The starting design is a nanobody that sits against the helices of an Hpt domain-containing protein from Ferrimonas.

Target: MGQQGVIMAGVMDKDKIAQLAQDAGEDMLPMLLEVFLEELVHSQQELAQAGSAELAPVAHKIKGSAATFGASALYNASGTLESVAKGIEVGDPGILKHECLEIIQRTLQIYKSEFNIGQ

Starting nanobody: DVQLVESGGGLVQPGGSLRLSCAASGDTFTIRVRGWYRQAPGKQRELVATILRSGRSRYADSVKGRFTISRDNAKNTVYLQMNSLRPEDTAVYYCNAVTLSLGVLNLGYWGQGTLVTVSS

Co-folded model of the target and the binder:
Amino acid sequence: MGQQGVIMAGVMDKDKIAQLAQDAGEDMLPMLLEVFLEELVHSQQELAQAGSAELAPVAHKIKGSAATFGASALYNASGTLESVAKGIEVGDPGILKHECLEIIQRTLQIYKSEFNIGQ
Amino acid sequence: DVQLVESGGGLVQPGGSLRLSCAASGDTFTIRVRGWYRQAPGKQRELVATILRSGRSRYADSVKGRFTISRDNAKNTVYLQMNSLRPEDTAVYYCNAVTLSLGVLNLGYWGQGTLVTVSS
Repeated sequence: MGQQGVIMAGVMDKDKIAQLAQDAGEDMLPMLLEVFLEELVHSQQELAQAGSAELAPVAHKIKGSAATFGASALYNASGTLESVAKGIEVGDPGILKHECLEIIQRTLQIYKSEFNIGQ
Repeated sequence: DVQLVESGGGLVQPGGSLRLSCAASGDTFTIRVRGWYRQAPGKQRELVATILRSGRSRYADSVKGRFTISRDNAKNTVYLQMNSLRPEDTAVYYCNAVTLSLGVLNLGYWGQGTLVTVSS
């Protein structure tokens, strides 16, 4: 793995994105990444406004999208938030919600920069 | 599941215009992208235009300035307005939908195709 892969480790799984491009066709990838960014912006608003009853289903939706688009840090953060919100894992849902919101913002920035999307 | 039905194809002279329609039914709230593709005889299917749920659209270079993708959300219908048609636009045109539901991405919803023939 090159230095570029090490720098992005934990936020972006480039192998997953390459698989998405292979499955969808290279021409489709930029548009699919725009779909992901639109989903993240919506999810960020939804999570920011979520009360305790909404945390688990919102986190579950974010986790699914993160898995599909290779957003590894977001996948892990939203998975932990989901487990805590469901009472499966011990933790502070308020702290984890805040951390998940920060990781959404960082993921948006990295994906826009790496793929030059939103121009 | 999503079902797509195209209409509006036909025979037109060079320089003419056609408007294609693609009506969607089924789980339409899961649709994130609608697109138009075309396939001429002996050629690979190619992307013509896409429109995202936000309304943002993209076009193949070969059709920019001549084709416009648009939508009517009340009818779950997208349109392809094709102006200044050329013989090389002759193809079967397919509409496509990409869905996303709880992280599951499905790229494979296609209409039956509608033939556009541009010939004098």

Numbering is sequential along each chain, not by an antibody scheme. CDR1 and CDR2 face the target's M31, V35 and acidic E34, E38 and E39, while CDR3 reaches its A24, L32, E39 and T68. Every structure and effect here comes from computer prediction, not measurement. Each design is made from the best so far, called the reference, and compared with it.

Q: The binder's L105, in CDR3, rests against target L32 and T68. Is binding predicted to improve with L105P?

A: No, it gets far worse. Proline keeps T68 but loses L32, and the backbone hydrogen bond from binder G103 to target T68 disappears. The rigid ring probably reshapes the loop as well as shortening its reach.

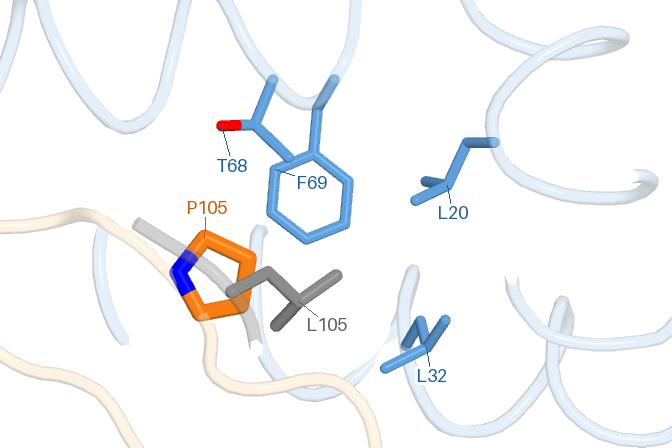
L105P near target L20, L32, T68 and F69, with the old side chain gray, the new one orange and target residues blue. Only one of the repeated predictions is pictured each time, with dashes for its possible hydrogen bonds; the discussion ignores those that don't recur across predictions.

Q: Say we engineer L100A into CDR3, where leucine lies against target E39. Predicted gain, loss or no real change?

A: Loss. Alanine makes no lasting contact with the target, and a new one between binder V98 and target L32 does not compensate. A methyl group seems too short here.

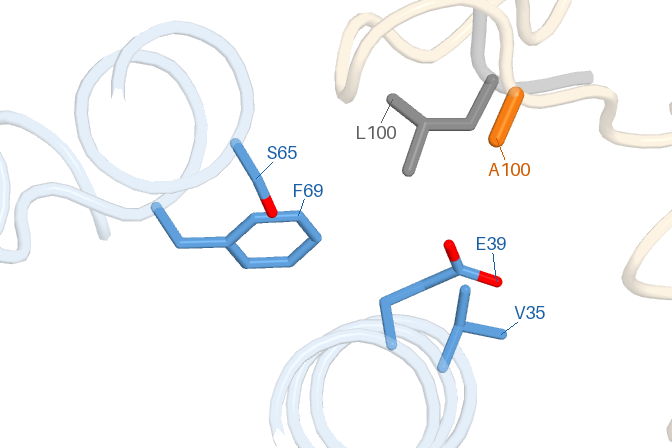
L100A with target V35, E39, S65 and F69.

Q: The backbone of binder G103 hydrogen-bonds to target T68. Is G103D worth pursuing for predicted binding?

A: No, it fares far worse, and the model cannot place the binder reliably. Glycine fits tight spaces and unusual backbone angles, so aspartate may crowd or strain this part of CDR3.

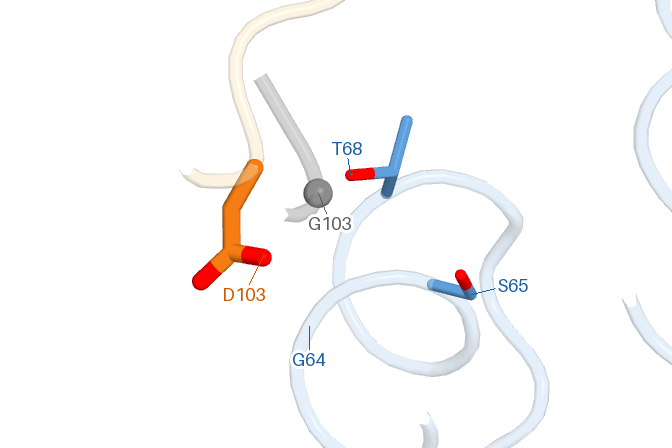
G103D with target G64, S65 and T68.

Q: In CDR2, T50 only grazes target M31. Does T50K give better modelled binding?

A: No, worse. Lysine does settle against M31, but it forms no salt bridge. An unpaired charge beside a greasy methionine may cost more than the contact is worth.

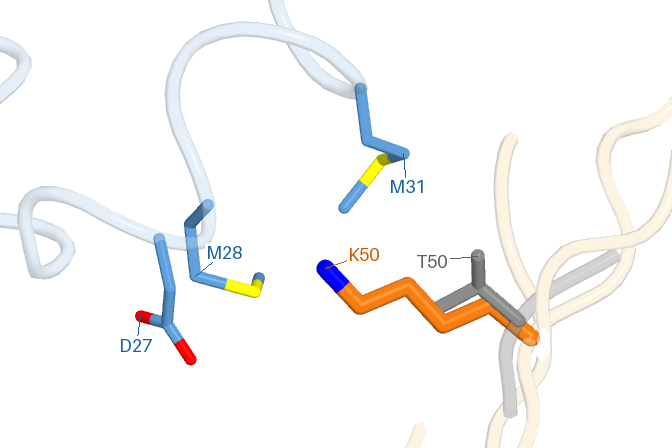
T50K with target D27, M28 and M31.

Q: Say we combine S54M, G103P and L105K. The binder's S54 hydrogen-bonds to target E38, its G103 to T68, and its L105 contacts L32 and T68. Should we expect a gain, a loss or little change?

A: A large loss, with no trustworthy binding pose. Methionine lacks serine's hydroxyl, proline restricts the backbone, and lysine brings charge to a nonpolar contact. Any of these could be responsible.

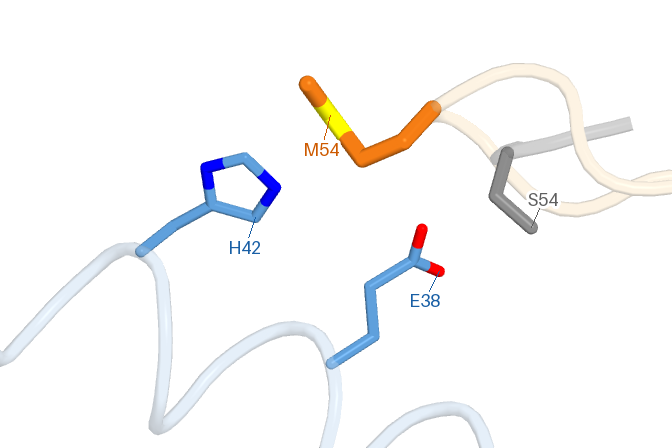
S54M with target E38 and H42.

Q: Binder R58 brushes target P30 and E34, while L105 and L107 share target L32 and reach T68 and A24, respectively. Does the model favor pursuing R58G, L105S and L107F together?

A: No, predicted binding is far worse and the binder's placement is uncertain. Replacing both leucines plausibly spoils the fit around target L32, but the three effects cannot be separated.

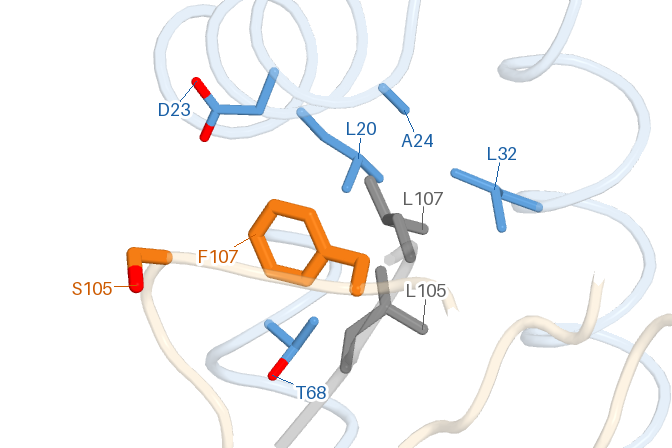
L107F and L105S, laid onto the reference pose, with target L20, D23, A24, L32 and T68.

Q: Is the binder expected to hold on better with L105A, trimming the leucine that meets target L32 and T68?

A: No, far worse. Alanine loses steady contact with both. Binder L52 and R58 pick up target M31, while binder R32 stops packing against E39. Since alanine lacks proline's backbone constraints, the leucine side chain itself appears to matter.

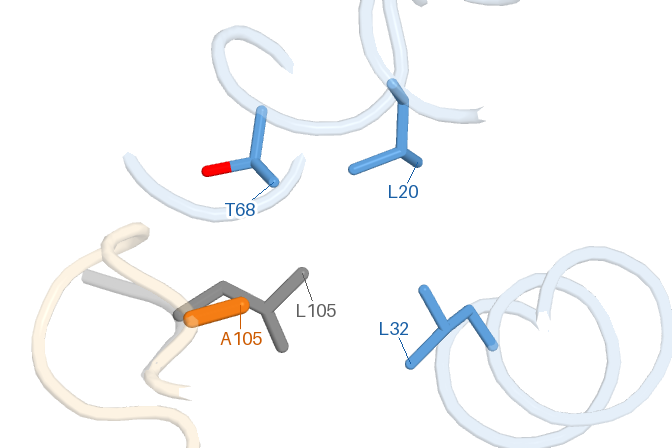
L105A with target L20, L32 and T68.

Q: Say we make R56N in CDR2, where arginine forms a salt bridge with target E34. Gain, loss or no real change in predicted binding?

A: Gain, and R56N enters the reference. Asparagine hydrogen-bonds to E34 instead. Binder V33 and framework Y37 now meet target M28, and framework L47 meets D27. Meanwhile, binder L52 and S54 let go of E38, and R32 loses its packing on E39 but keeps the salt bridge. The shorter side chain may let the nanobody settle toward M28.

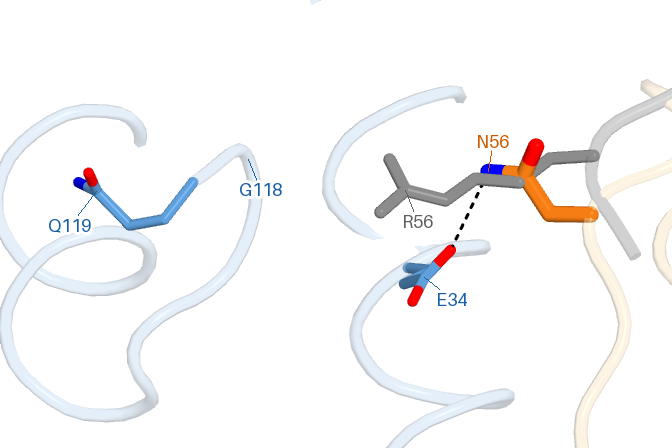
R56N with target E34, G118 and Q119.

Q: Binder R32 touches target V35 and pairs with E39, L100 lies against E39, and L105 now rests on T68 and F69. Is the aromatic trio R32Y, L100Y and L105F worth pursuing?

A: No, predicted binding is far worse. Y32 trades the salt bridge for a hydrogen bond to target E39, Y100 reaches V35 and hydrogen-bonds to S65, and F105 adds L32 and V35. However, binder V33, L47 and T50 all lose target M28. The rings together may lever the binder off that patch, though no single mutation can be blamed.

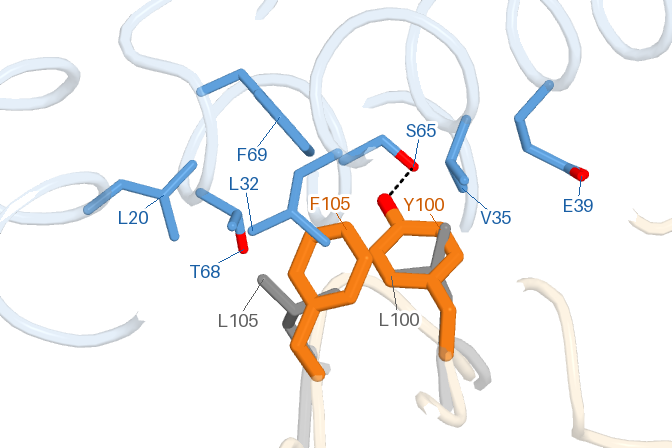
L105F and L100Y with target L20, L32, V35, E39, S65, T68 and F69.

Q: Does modelled binding improve with L100T, replacing the leucine beside target E39?

A: No, it gets worse. Threonine hydrogen-bonds to E39, but that apparently does not repay the loss of leucine's larger packing surface.

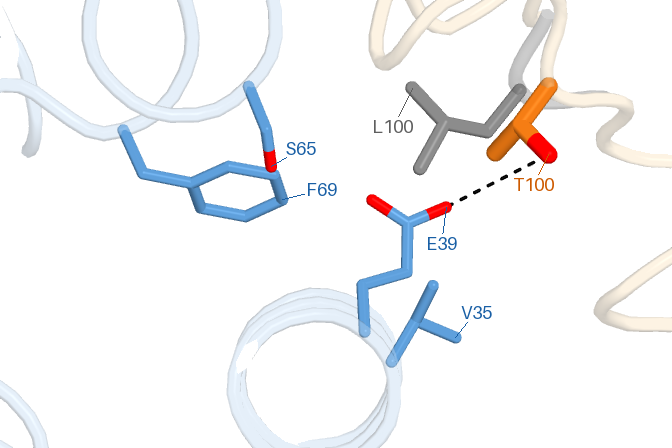
L100T with target V35, E39, S65 and F69.

Q: Say that same leucine against target E39 is changed by L100S. Predicted gain, loss or no real change?

A: A large loss. Serine also hydrogen-bonds to E39, and binder S54 regains its bond to E38, but binder L47 slips off target M28. Alongside alanine and threonine, this suggests that position 100 needs bulk more than a bond to E39.

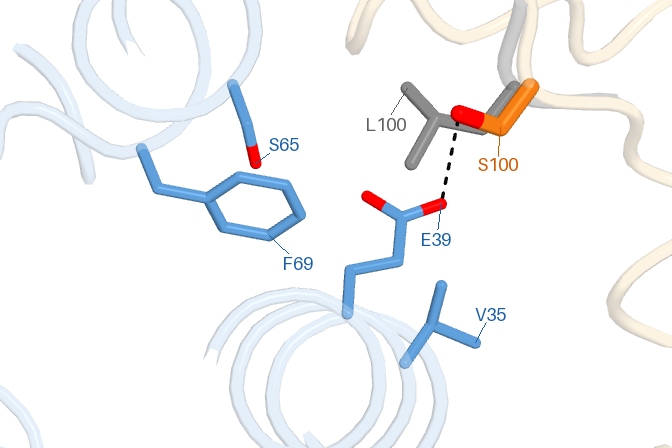
L100S with target V35, E39, S65 and F69.

Q: Binder N56 hydrogen-bonds to target E34, L100 contacts E39, and L102 skims K61 and G64. Is a design with N56R, L100E and L102A worth pursuing for binding?

A: No, it is predicted to be far worse, and no dependable pose emerges. It undoes the earlier gain at position 56 and puts a negative charge where it could repel target E39. Neither explanation is tested alone, nor is L102A.

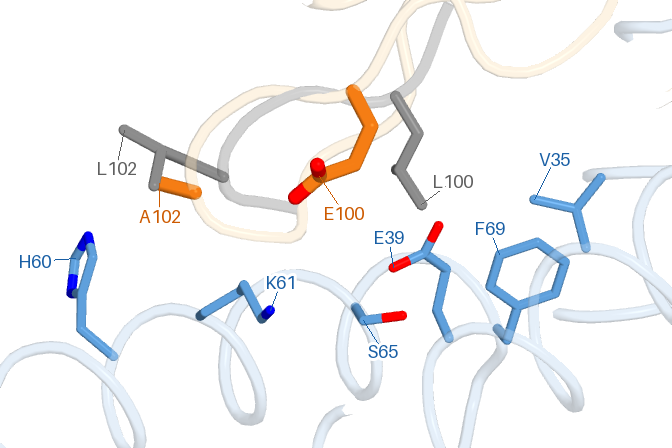
L100E and L102A with target V35, E39, H60, K61, S65 and F69.

Q: In CDR1, V33 nestles against target M28 and M31. Is binding predicted to be better with V33I?

A: Yes, better, and V33I joins R56N in the reference. Isoleucine keeps both methionines and also reaches target L32 and V35. Its extra carbon likely fills spare room in this hydrophobic patch while preserving valine's branched shape.

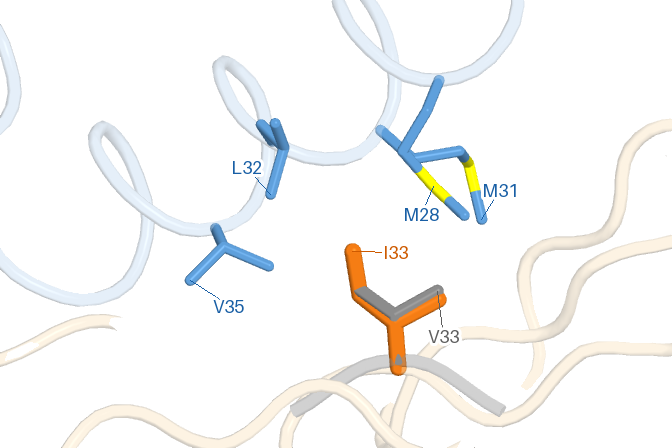
V33I with target M28, M31, L32 and V35.

Q: Say we engineer V98Y into CDR3, where valine makes only faint contact with target L32. Does the model give a gain, a loss or no real change?

A: A large loss. Tyrosine lies against target M28 and L32 and hydrogen-bonds to the backbone of A24, but binder L107 loses L32 and binder L102 loses K61. The ring seems to win its contacts by displacing the rest of the loop.

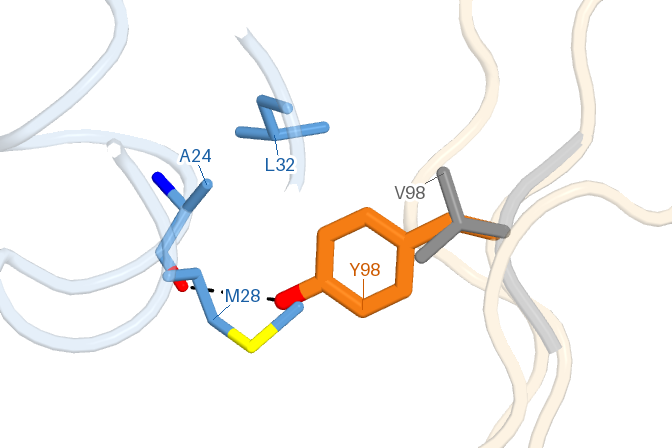
V98Y with target A24, M28 and L32.

Q: In the current reference, N56 lightly touches target M31 and E34, L100 contacts E39 and F69, and L102 leans on K61. Are N56K, L100Y and L102A together worth pursuing?

A: Yes, predicted binding is better, and all three enter the reference. K56 forms a salt bridge with target E34. Y100 spreads across E39, S65, T68 and F69, hydrogen-bonding to S65, while A102 has no stable contact. The charge pair and the broad ring are plausible contributors, but credit belongs to the set: L100Y and L102A each also appeared in a much poorer combination.

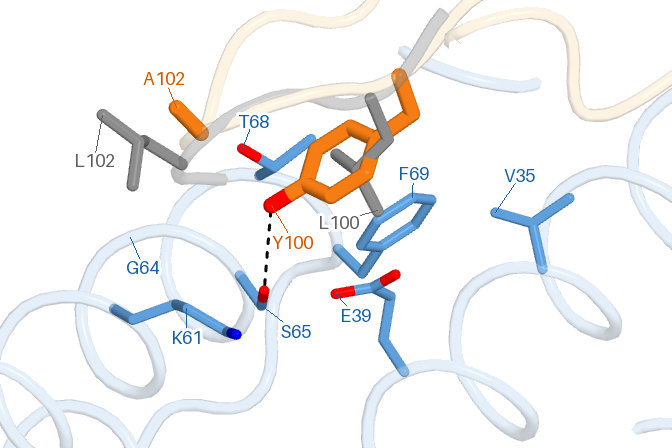
L100Y and L102A with target V35, E39, K61, G64, S65, T68 and F69.

Q: Does G103S improve predicted binding, at the glycine whose backbone bonds to target T68?

A: No, it is worse. Serine touches target G64, but the hydrogen bond to T68 is gone. Even a small side chain appears to disturb this stretch of the loop.

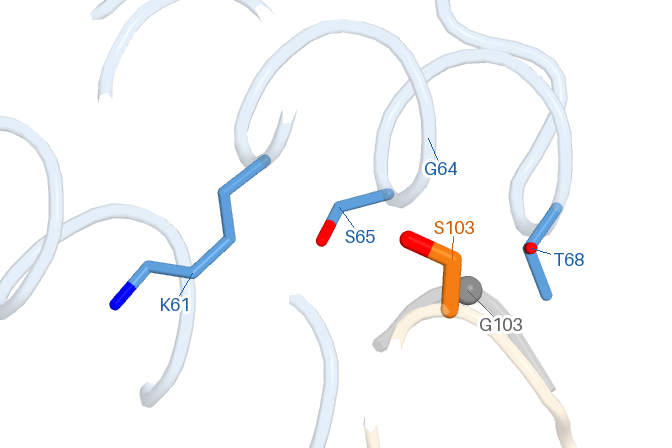
G103S with target K61, G64, S65 and T68.

The best design overall carries V33I, R56K, L100Y and L102A relative to the start. It is predicted to bind far better, with a confidently modelled interface.

Final nanobody: DVQLVESGGGLVQPGGSLRLSCAASGDTFTIRIRGWYRQAPGKQRELVATILRSGKSRYADSVKGRFTISRDNAKNTVYLQMNSLRPEDTAVYYCNAVTYSAGVLNLGYWGQGTLVTVSS

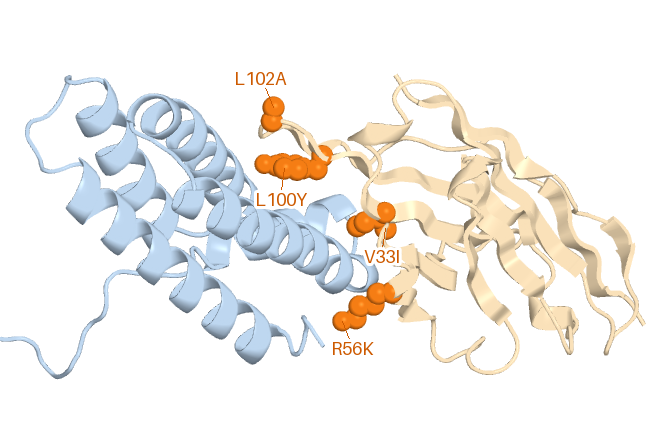
The final complex, with the target pale blue, the binder pale orange and side chains that differ from the start as orange spheres.

So what does this target want? The predictions favor close, nonpolar packing on its M28, M31, L32 and V35. Isoleucine at binder position 33 spans that patch, supported by Y37, L47, T50, L52 and L107. At the acidic edge, they favor keeping binder R32 paired with target E38 and E39. Opposite target E34, asparagine beats arginine at position 56, and lysine works as part of the best combination.

In CDR3, the predictions favor glycine at 103 for its backbone bond to target T68, leucine at 105, and a large side chain at 100: leucine, or tyrosine in suitable company. They disfavor small residues at 100, proline or alanine at 105, side chains at 103, lysine at 50 and tyrosine at 98. New contacts tend not to pay when they cost the packing on target M28 and L32 or the bond to T68.